Researcher: The target is a DUF7352 domain-containing protein from Listeriaceae: MNWKIYKYELEIKDSQTIDVPAESVVLSIKNQHEKPVLYVLSDLDCERKGYIRIECRGTGHPCTGTEPFEIVETVLLDDGNLVFHFFTHRMPIPYRQSIS

The starting binder is a nanobody: QVQLVETGGGSVQAGDSLTLSCAASERTFSFYVMGWYRQVPGKEREPVAALIIRLGSTNYADSVEGRFTISRDNAKNTMYLRMSSLKPEDTAVYYCAAISVTPEMILYEYWGQGTQVTVSS

Co-folded model of the target and the binder:
Amino acid sequence: MNWKIYKYELEIKDSQTIDVPAESVVLSIKNQHEKPVLYVLSDLDCERKGYIRIECRGTGHPCTGTEPFEIVETVLLDDGNLVFHFFTHRMPIPYRQSIS
Amino acid sequence: QVQLVETGGGSVQAGDSLTLSCAASERTFSFYVMGWYRQVPGKEREPVAALIIRLGSTNYADSVEGRFTISRDNAKNTMYLRMSSLKPEDTAVYYCAAISVTPEMILYEYWGQGTQVTVSS
């Protein structure tokens, strides 16, 4: 098995995507050194690619566009003065291959 | 404690089929990946097949692609390796393995005790 845990720094913005191997599993989103970090378990031998869609919302803000996500992680920054809620799926969405 | 127990090993002739079983003491959905490794004495342990539990996806080493099939039975909490068209080069101790991850993002590997497969020409 050639599986490893990778981390990706996230931006604080409403929507972003992260490119990963298609054979990946989203583990968690955590605070690391005042930055939100996505942890992904990936198969290093997978050549097919996909993307992970990530949405972020502040506490008390509308959560439109955040369904249906399986994972919700809350990250506290600036000694807890900033609170962000990250929404994502367990699995990446594969990129379509148009080659026929 | 997590326990993995392999069964189904034995001696067969080239061209035969054999199915290995891996019974887990914990439901397989608690793991992210399960798989099979094999080791010939004096050589490094090598990957054979892997199953990504939440995706249902499978991966195989090139040397076994098209001959071996990994699968699972959730009701029995058991993973299988069906080995067909066996070759003398497949002779090894076969280990069941599983991967879990802690909330602190620490990866743990769990291993069975191994089962011998011997393929005679």
């Amino acid at each position: 098995m050639n599986w490893k845990i990778y981390k990706y720094e996230l931006e604080i913005k409403d929507s972003q995507t992260i490119d990963v191997p298609a054979e990946s599993v989203v583990l968690s989103i955590k605070n690391q050194h005042e930055k939100p970090v996505l942890y992904v378990l990936s198969d290093l031998d997978c050549e097919r690619k996909g993307y992970i869609r990530i949405e972020c919302r502040g506490t008390g803000h509308p959560c439109t566009g955040t369904e249906p996500f399986e994972i919700v992680e809350t990250v506290l920054l600036d000694d807890g003065n900033l609170v962000f809620h990250f929404f994502t799926h367990r699995m990446p969405i594969p990129y379509r291959q148009s080659i026929s | 404690q997590v326990q993995l127990v392999e069964t189904g090993g034995g001696s067969v002739q080239a061209g035969d089929s054999l199915t290995l079983s891996c019974a887990a003491s914990e439901r397989t959905f608690s793991f992210y990946v399960m798989g099979w490794y094999r080791q010939v004495p004096g050589k490094e342990r090598e990957p054979v097949a892997a199953l990504i539990i939440r995706l249902g996806s499978t991966n195989y080493a090139d040397s076994v692609e098209g001959r071996f099939t990994i699968s699972r039975d959730n009701a029995k909490n058991t993973m299988y390796l069906r080995m067909s068209s066996l070759k003398p080069e497949d002779t090894a101790v076969y280990y069941c393995a599983a991967i879990s991850v802690t909330p602190e993002m620490i990866l743990y590997e769990y291993w069975g005790q191994g089962t011998q497969v011997t393929v005679s020409s």

Where do they meet?

Modeller: Mostly on a nonpolar patch of the target's strands. The binder's CDR3 covers target Met1, Trp3, Ile5, Leu27 and Tyr39, CDR1 meets Trp3, Val25, Leu27 and Leu41, and CDR2 lies by Arg90 and Met91. Numbering is sequential along each chain, with no antibody scheme. All structures and outcomes here are computed, and none is confirmed by experiment. Each step makes replacements in the parent sequence, the best binder so far.

Researcher: Binder Val33 rests on target Trp3, and binder Arg54 is near the like-charged target Arg90. Would p.Val33Glu with p.Arg54Gln strengthen the grip?

Modeller: No, the predicted grip weakens, and the parent sequence stays. No reliable pose emerges. Placing a charge against tryptophan may cost more than easing the repulsion gains.

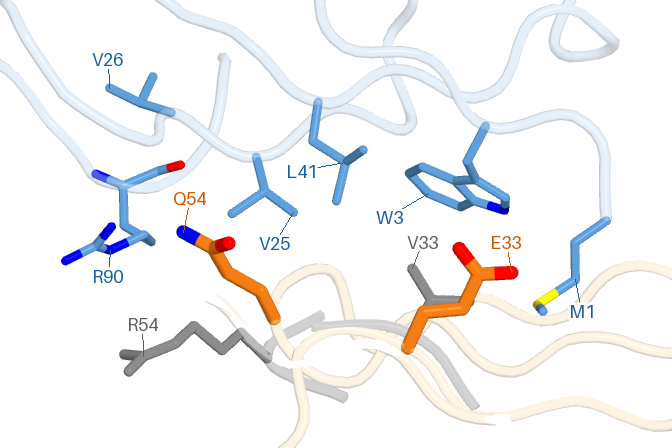
p.Val33Glu and p.Arg54Gln overlaid on the parent pose, with old side chains gray, new ones orange, and target residues including Trp3 and Arg90 blue. Dashes in these pictures mark polar contacts in a single prediction; a bond that most other predictions lack is treated as absent in the text.

Researcher: Binder Ile99 touches target Met1 and Trp3, and binder Val101 touches target Ile5 and Leu27. Is binding worse or better with p.Ile99Thr and p.Val101Gly?

Modeller: Worse, by prediction, so neither is kept. The binder's placement becomes uncertain, but smaller, less hydrophobic residues would probably cover this patch poorly.

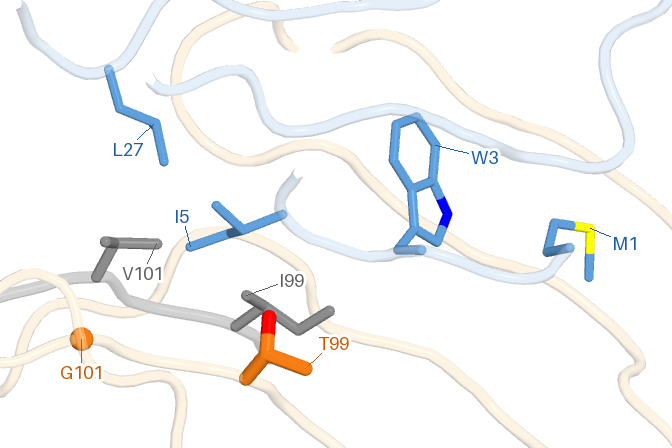
p.Ile99Thr and p.Val101Gly beside target Met1, Trp3, Ile5 and Leu27.

Researcher: Binder Pro103 grazes target Lys30, and binder Leu107 lies on target Ile5. Do p.Pro103Gln and p.Leu107Val improve complementarity?

Modeller: No, modelled binding worsens, and both are dropped. There is no dependable structure to inspect. Valine may fall short of Ile5, or glutamine may alter the loop.

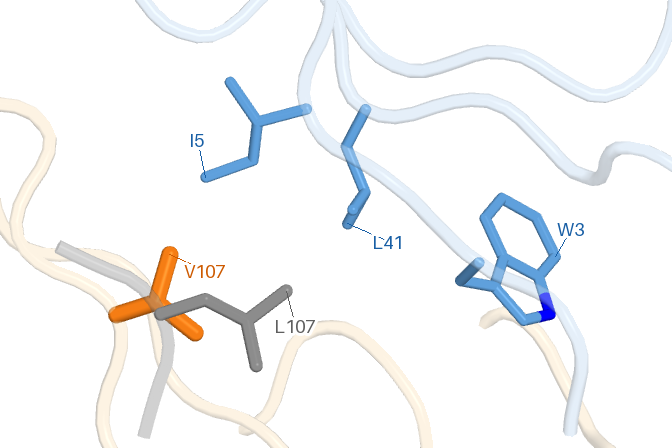
p.Leu107Val overlaid on the parent pose near target Trp3, Ile5 and Leu41.

Researcher: Binder Tyr32 contacts target Val25, Leu27 and Leu41, while binder Asn59 has no consistent partner. Do p.Tyr32Glu and p.Asn59His make a better or a worse binder?

Modeller: A better one in the prediction, and both enter the parent sequence. Glu32 retains only target Leu41, while His59 rests against target Glu23 and hydrogen-bonds to it. That bond may outweigh the lost aromatic packing, though neither replacement is tested alone.

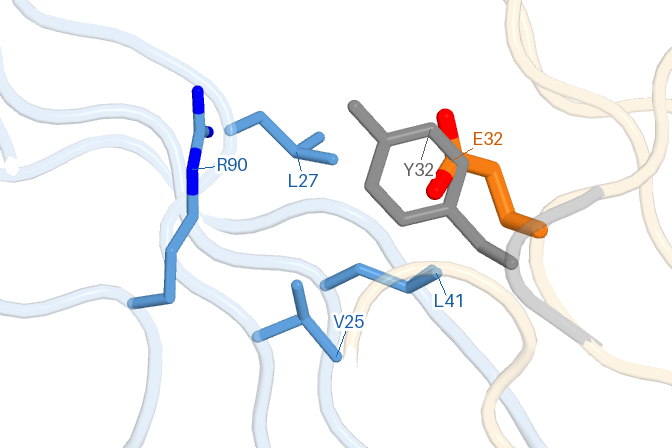
p.Tyr32Glu with target Val25, Leu27, Leu41 and Arg90.

Researcher: Binder Ala98 brushes target Met1, and binder Val101 now sits on target Ile5. Would p.Ala98Phe with p.Val101Thr tighten the hold?

Modeller: No, the expected hold is far weaker, so the parent sequence stands. With no trustworthy pose, I can only suggest that phenylalanine crowds the loop or that threonine's hydroxyl suits Ile5 poorly.

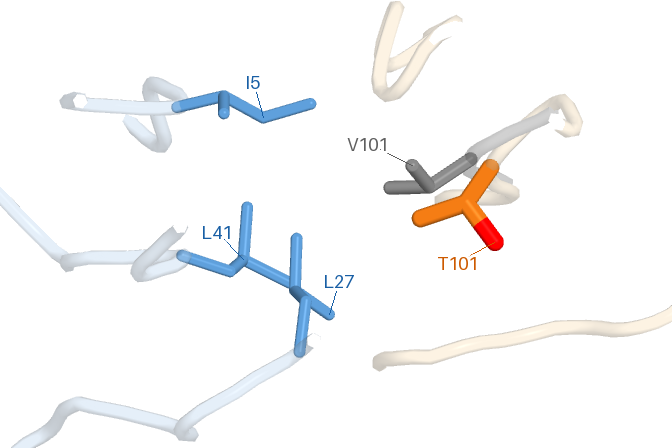
p.Val101Thr overlaid on the parent pose near target Ile5, Leu27 and Leu41.

Researcher: Binder Met105 lies against target Leu27, Lys30 and Tyr39, and binder Leu107 against target Lys4 and Ile5. Is binding worse or better with p.Met105Glu and p.Leu107Gln?

Modeller: Far worse, as computed, and both are discarded. The complex is poorly defined. Despite the nearby lysines, this surface probably needs nonpolar cover more than polar partners.

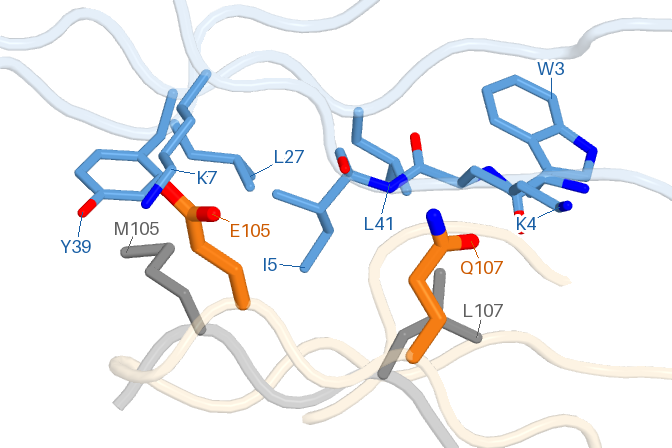
p.Met105Glu and p.Leu107Gln overlaid on the parent pose near target Lys4, Ile5, Leu27 and Tyr39.

Researcher: Binder His59 hydrogen-bonds to target Glu23, and binder Leu107 still meets target Lys4 and Ile5. Do p.His59Asn and p.Leu107Tyr improve the fit?

Modeller: No, predicted binding worsens, leaving the parent sequence unchanged. New contacts cannot be read reliably. Losing histidine's bond could matter, as could fitting a bulky ring into leucine's place.

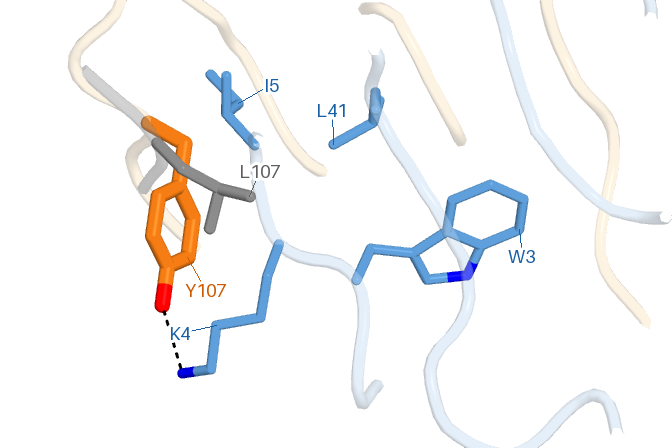
p.Leu107Tyr with target Trp3, Lys4, Ile5 and Leu41.

Researcher: Binder Ser57 makes no lasting contact, and binder His59 has its bond to target Glu23. Do p.Ser57His and p.His59Asn give a better or a worse binder?

Modeller: A far better predicted binder, which becomes the parent sequence. His57 takes over the hydrogen bond to target Glu23 and leans on target Met91, while Asn59 still touches Glu23. Elsewhere, binder Pro103 gains a backbone hydrogen bond to target Lys30, and binder Glu109 meets target Met1. Position 57 may suit histidine better because its ring can serve both a polar and a nonpolar partner there.

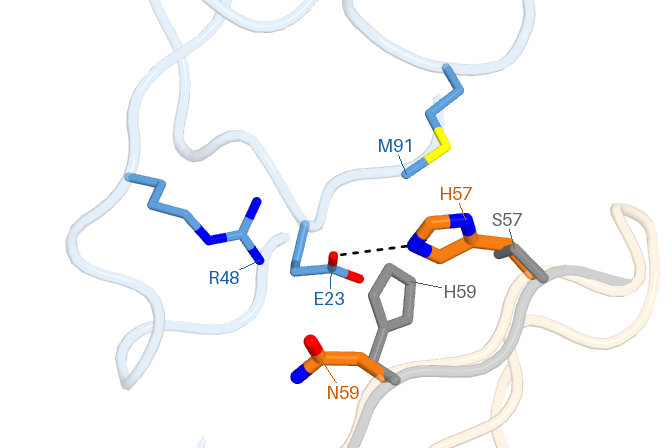
p.Ser57His and p.His59Asn with target Glu23, Arg48 and Met91.

Researcher: Binder Leu55 rests on target Arg90 and Met91, and binder Ala98 skims target Met1. Would p.Leu55Arg with p.Ala98Ile strengthen the grip?

Modeller: No, the modelled grip weakens, and neither carries forward. Arg55 keeps those partners and adds a salt bridge to target Glu70, while Ile98 has no stable contact. Binder Ile52 gains target Met91, and binder Arg54 loses a contact with target Val25. These contacts do not readily explain the decline.

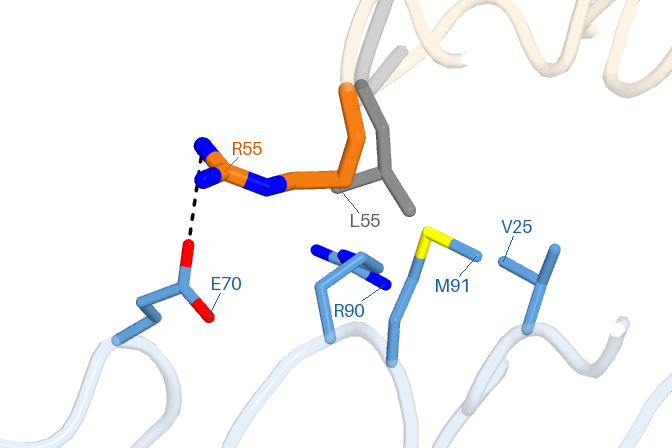
p.Leu55Arg with target Val25, Glu70, Arg90 and Met91.

Researcher: Binder Glu32 now touches target Leu27 and Leu41, and binder His57 engages target Glu23 and Met91. Is binding worse or better with p.Glu32Met and p.His57Ile?

Modeller: Far worse in the prediction, so the parent sequence stays. Met32 keeps only Leu41, and Ile57 only Met91. Binder Asn59 picks up a hydrogen bond to Glu23, but binder Arg54, Pro103 and Glu109 lose their respective interactions with target Val25, Lys30 and Met1. Isoleucine's side chain cannot hydrogen-bond, which may contribute, though Met32 could share the blame.

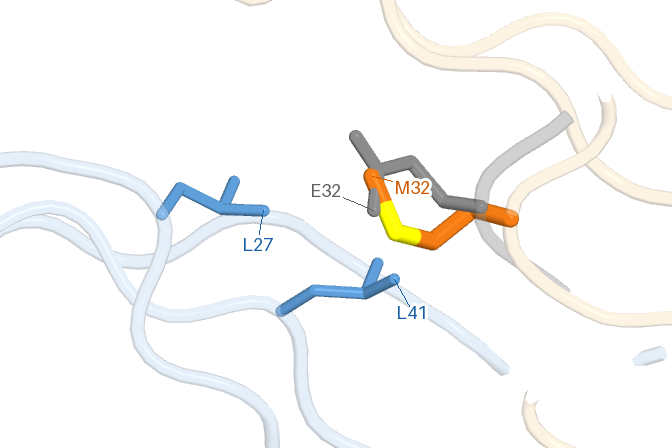
p.Glu32Met with target Leu27 and Leu41.

Researcher: Binder Val33 contacts target Met1 and Trp3, and binder Ala97 also meets Met1. Do p.Val33Trp and p.Ala97Met improve complementarity?

Modeller: No, computed binding worsens sharply, and both are dropped. No convincing arrangement is found. The space around the target's N-terminus is probably too tight for this much added bulk.

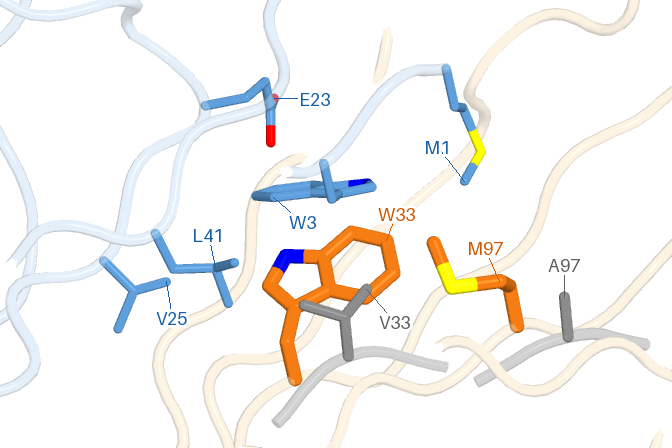
p.Val33Trp and p.Ala97Met with target Met1, Trp3, Val25 and Leu41.

Researcher: Binder Ile52 lies on target Trp3 and Val25, and binder Asn59 on target Glu23. Would you expect a better or a worse binder from p.Ile52Tyr and p.Asn59Asp?

Modeller: A far worse one is predicted, so neither stays. Tyr52 keeps its packing and hydrogen-bonds to Glu23, but Asp59 puts a negative charge beside that glutamate, and binder His57 loses its bond to it. Packing elsewhere shows both gains and losses. Charge repulsion is a plausible cause, although tyrosine might also displace histidine.

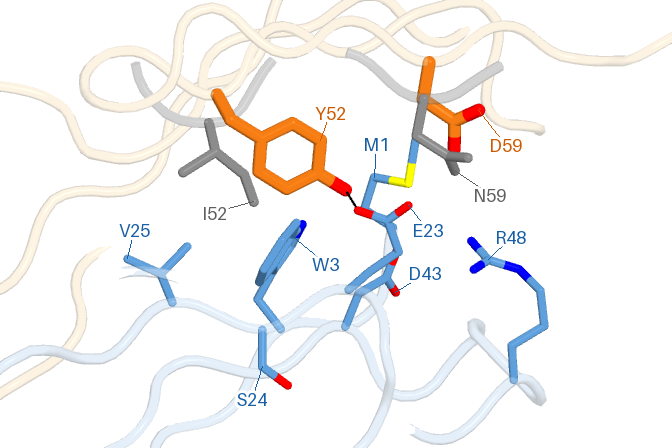
p.Ile52Tyr and p.Asn59Asp with target Trp3, Glu23 and Val25.

Researcher: Binder Ile99 covers target Met1 and Trp3, while binder Ile106 only just reaches target Ile5. Would p.Ile99Thr with p.Ile106Val strengthen the hold?

Modeller: No, the predicted hold is much weaker, and the parent sequence remains. The pose is unresolved. Both variants carrying Thr99 lose ground, suggesting a need for hydrophobic bulk there, though each includes another replacement.

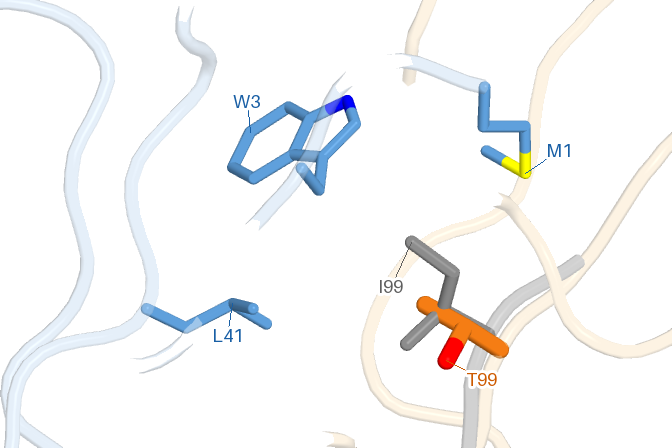
p.Ile99Thr overlaid on the parent pose near target Met1, Trp3 and Leu41.

Researcher: Binder Val33 sits against target Met1 and Trp3, and binder Val101 against target Ile5. Is binding worse or better with p.Val33Ile and p.Val101Ile?

Modeller: Worse, as modelled, so both valines stay. The isoleucines keep those contacts and both reach target Leu41, with Ile101 adding target Leu27, while binder Arg54 loses target Val25. The added contacts leave this result unexplained, though subtle crowding is possible.

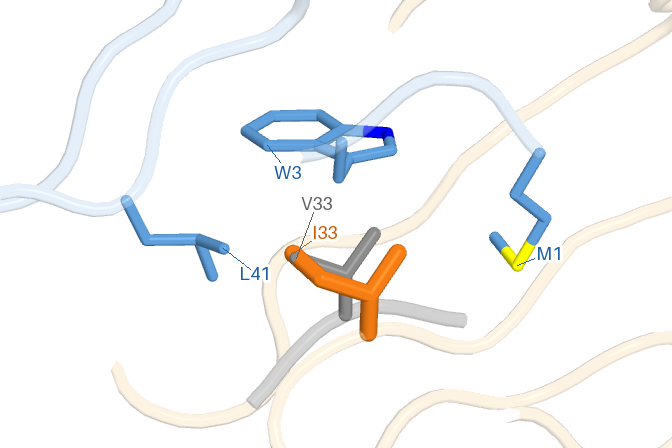
p.Val33Ile with target Met1, Trp3 and Leu41.

Researcher: Binder Arg54 touches target Val25 and the like-charged Arg90, and binder Val101 touches target Ile5. Do p.Arg54Trp and p.Val101Leu improve the fit?

Modeller: No, expected binding falls steeply, and neither is retained. The binder cannot be placed with confidence. Any relief from repulsion may be outweighed by larger side chains that fit poorly.

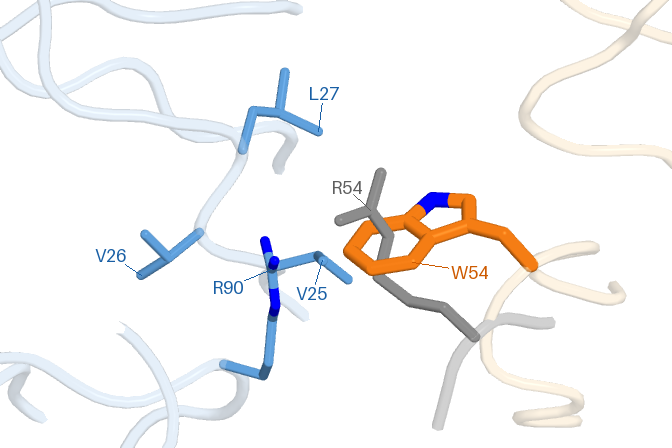
p.Arg54Trp with target Val25, Val26, Leu27 and Arg90.

Researcher: Binder Leu55 leans on target Arg90 and Met91, and binder Pro103 has a backbone hydrogen bond to target Lys30. Do p.Leu55Gly and p.Pro103Ser make a better or a worse binder?

Modeller: A better one by prediction, and both join the parent sequence. Gly55 scarcely reaches its old partners, and Ser103 preserves the backbone bond. Binder Ile52 gains target Met91 and binder His57 adds packing against target Glu23, while binder Arg54 loses target Val25. More flexible loops may let neighbouring residues settle, but the two effects cannot be separated.

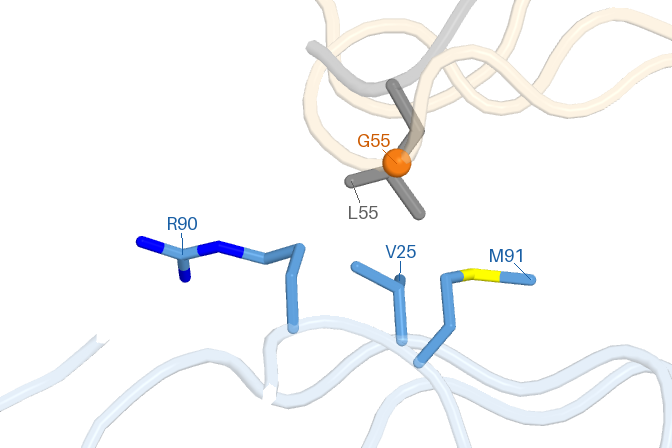
p.Leu55Gly with target Val25, Arg90 and Met91.

Researcher: Which design is best overall?

Modeller: The one carrying p.Tyr32Glu, p.Leu55Gly, p.Ser57His and p.Pro103Ser, with position 59 back to asparagine. Its predicted binding is far better than the starting design's, and its interface is modelled with confidence: QVQLVETGGGSVQAGDSLTLSCAASERTFSFEVMGWYRQVPGKEREPVAALIIRGGHTNYADSVEGRFTISRDNAKNTMYLRMSSLKPEDTAVYYCAAISVTSEMILYEYWGQGTQVTVSS

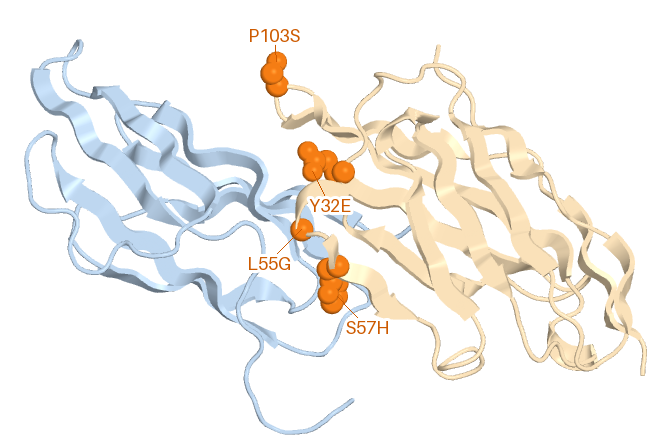
The whole final complex, with the target pale blue, the binder pale orange and side chains that differ from the start as orange spheres.

Researcher: What does this target want from a binder?

Modeller: The predictions favor a nonpolar core of modestly sized side chains. Binder Val33, Ala97 and Ile99 together cover target Met1 and Trp3, with binder Tyr37, Glu109 and Trp111 also surrounding Met1. Binder Val101, Met105 and Leu107 cover the patch formed by target Ile5, Leu27 and Tyr39.

Around that core, they favor histidine at binder position 57, linking target Glu23 and Met91, a neutral Asn59 beside it, and Ile52 against target Trp3, Val25 and Met91. The bond from binder position 103 to target Lys30 uses backbone and forms with proline or serine. Binder position 32 accepts glutamate, and position 55 can do without a side chain.

They disfavor making the core polar, shrinking or enlarging its side chains, and placing an acid beside target Glu23. An extra salt bridge or more packing does not ensure a predicted gain. Since the replacements come in pairs, each preference at a single position remains an inference.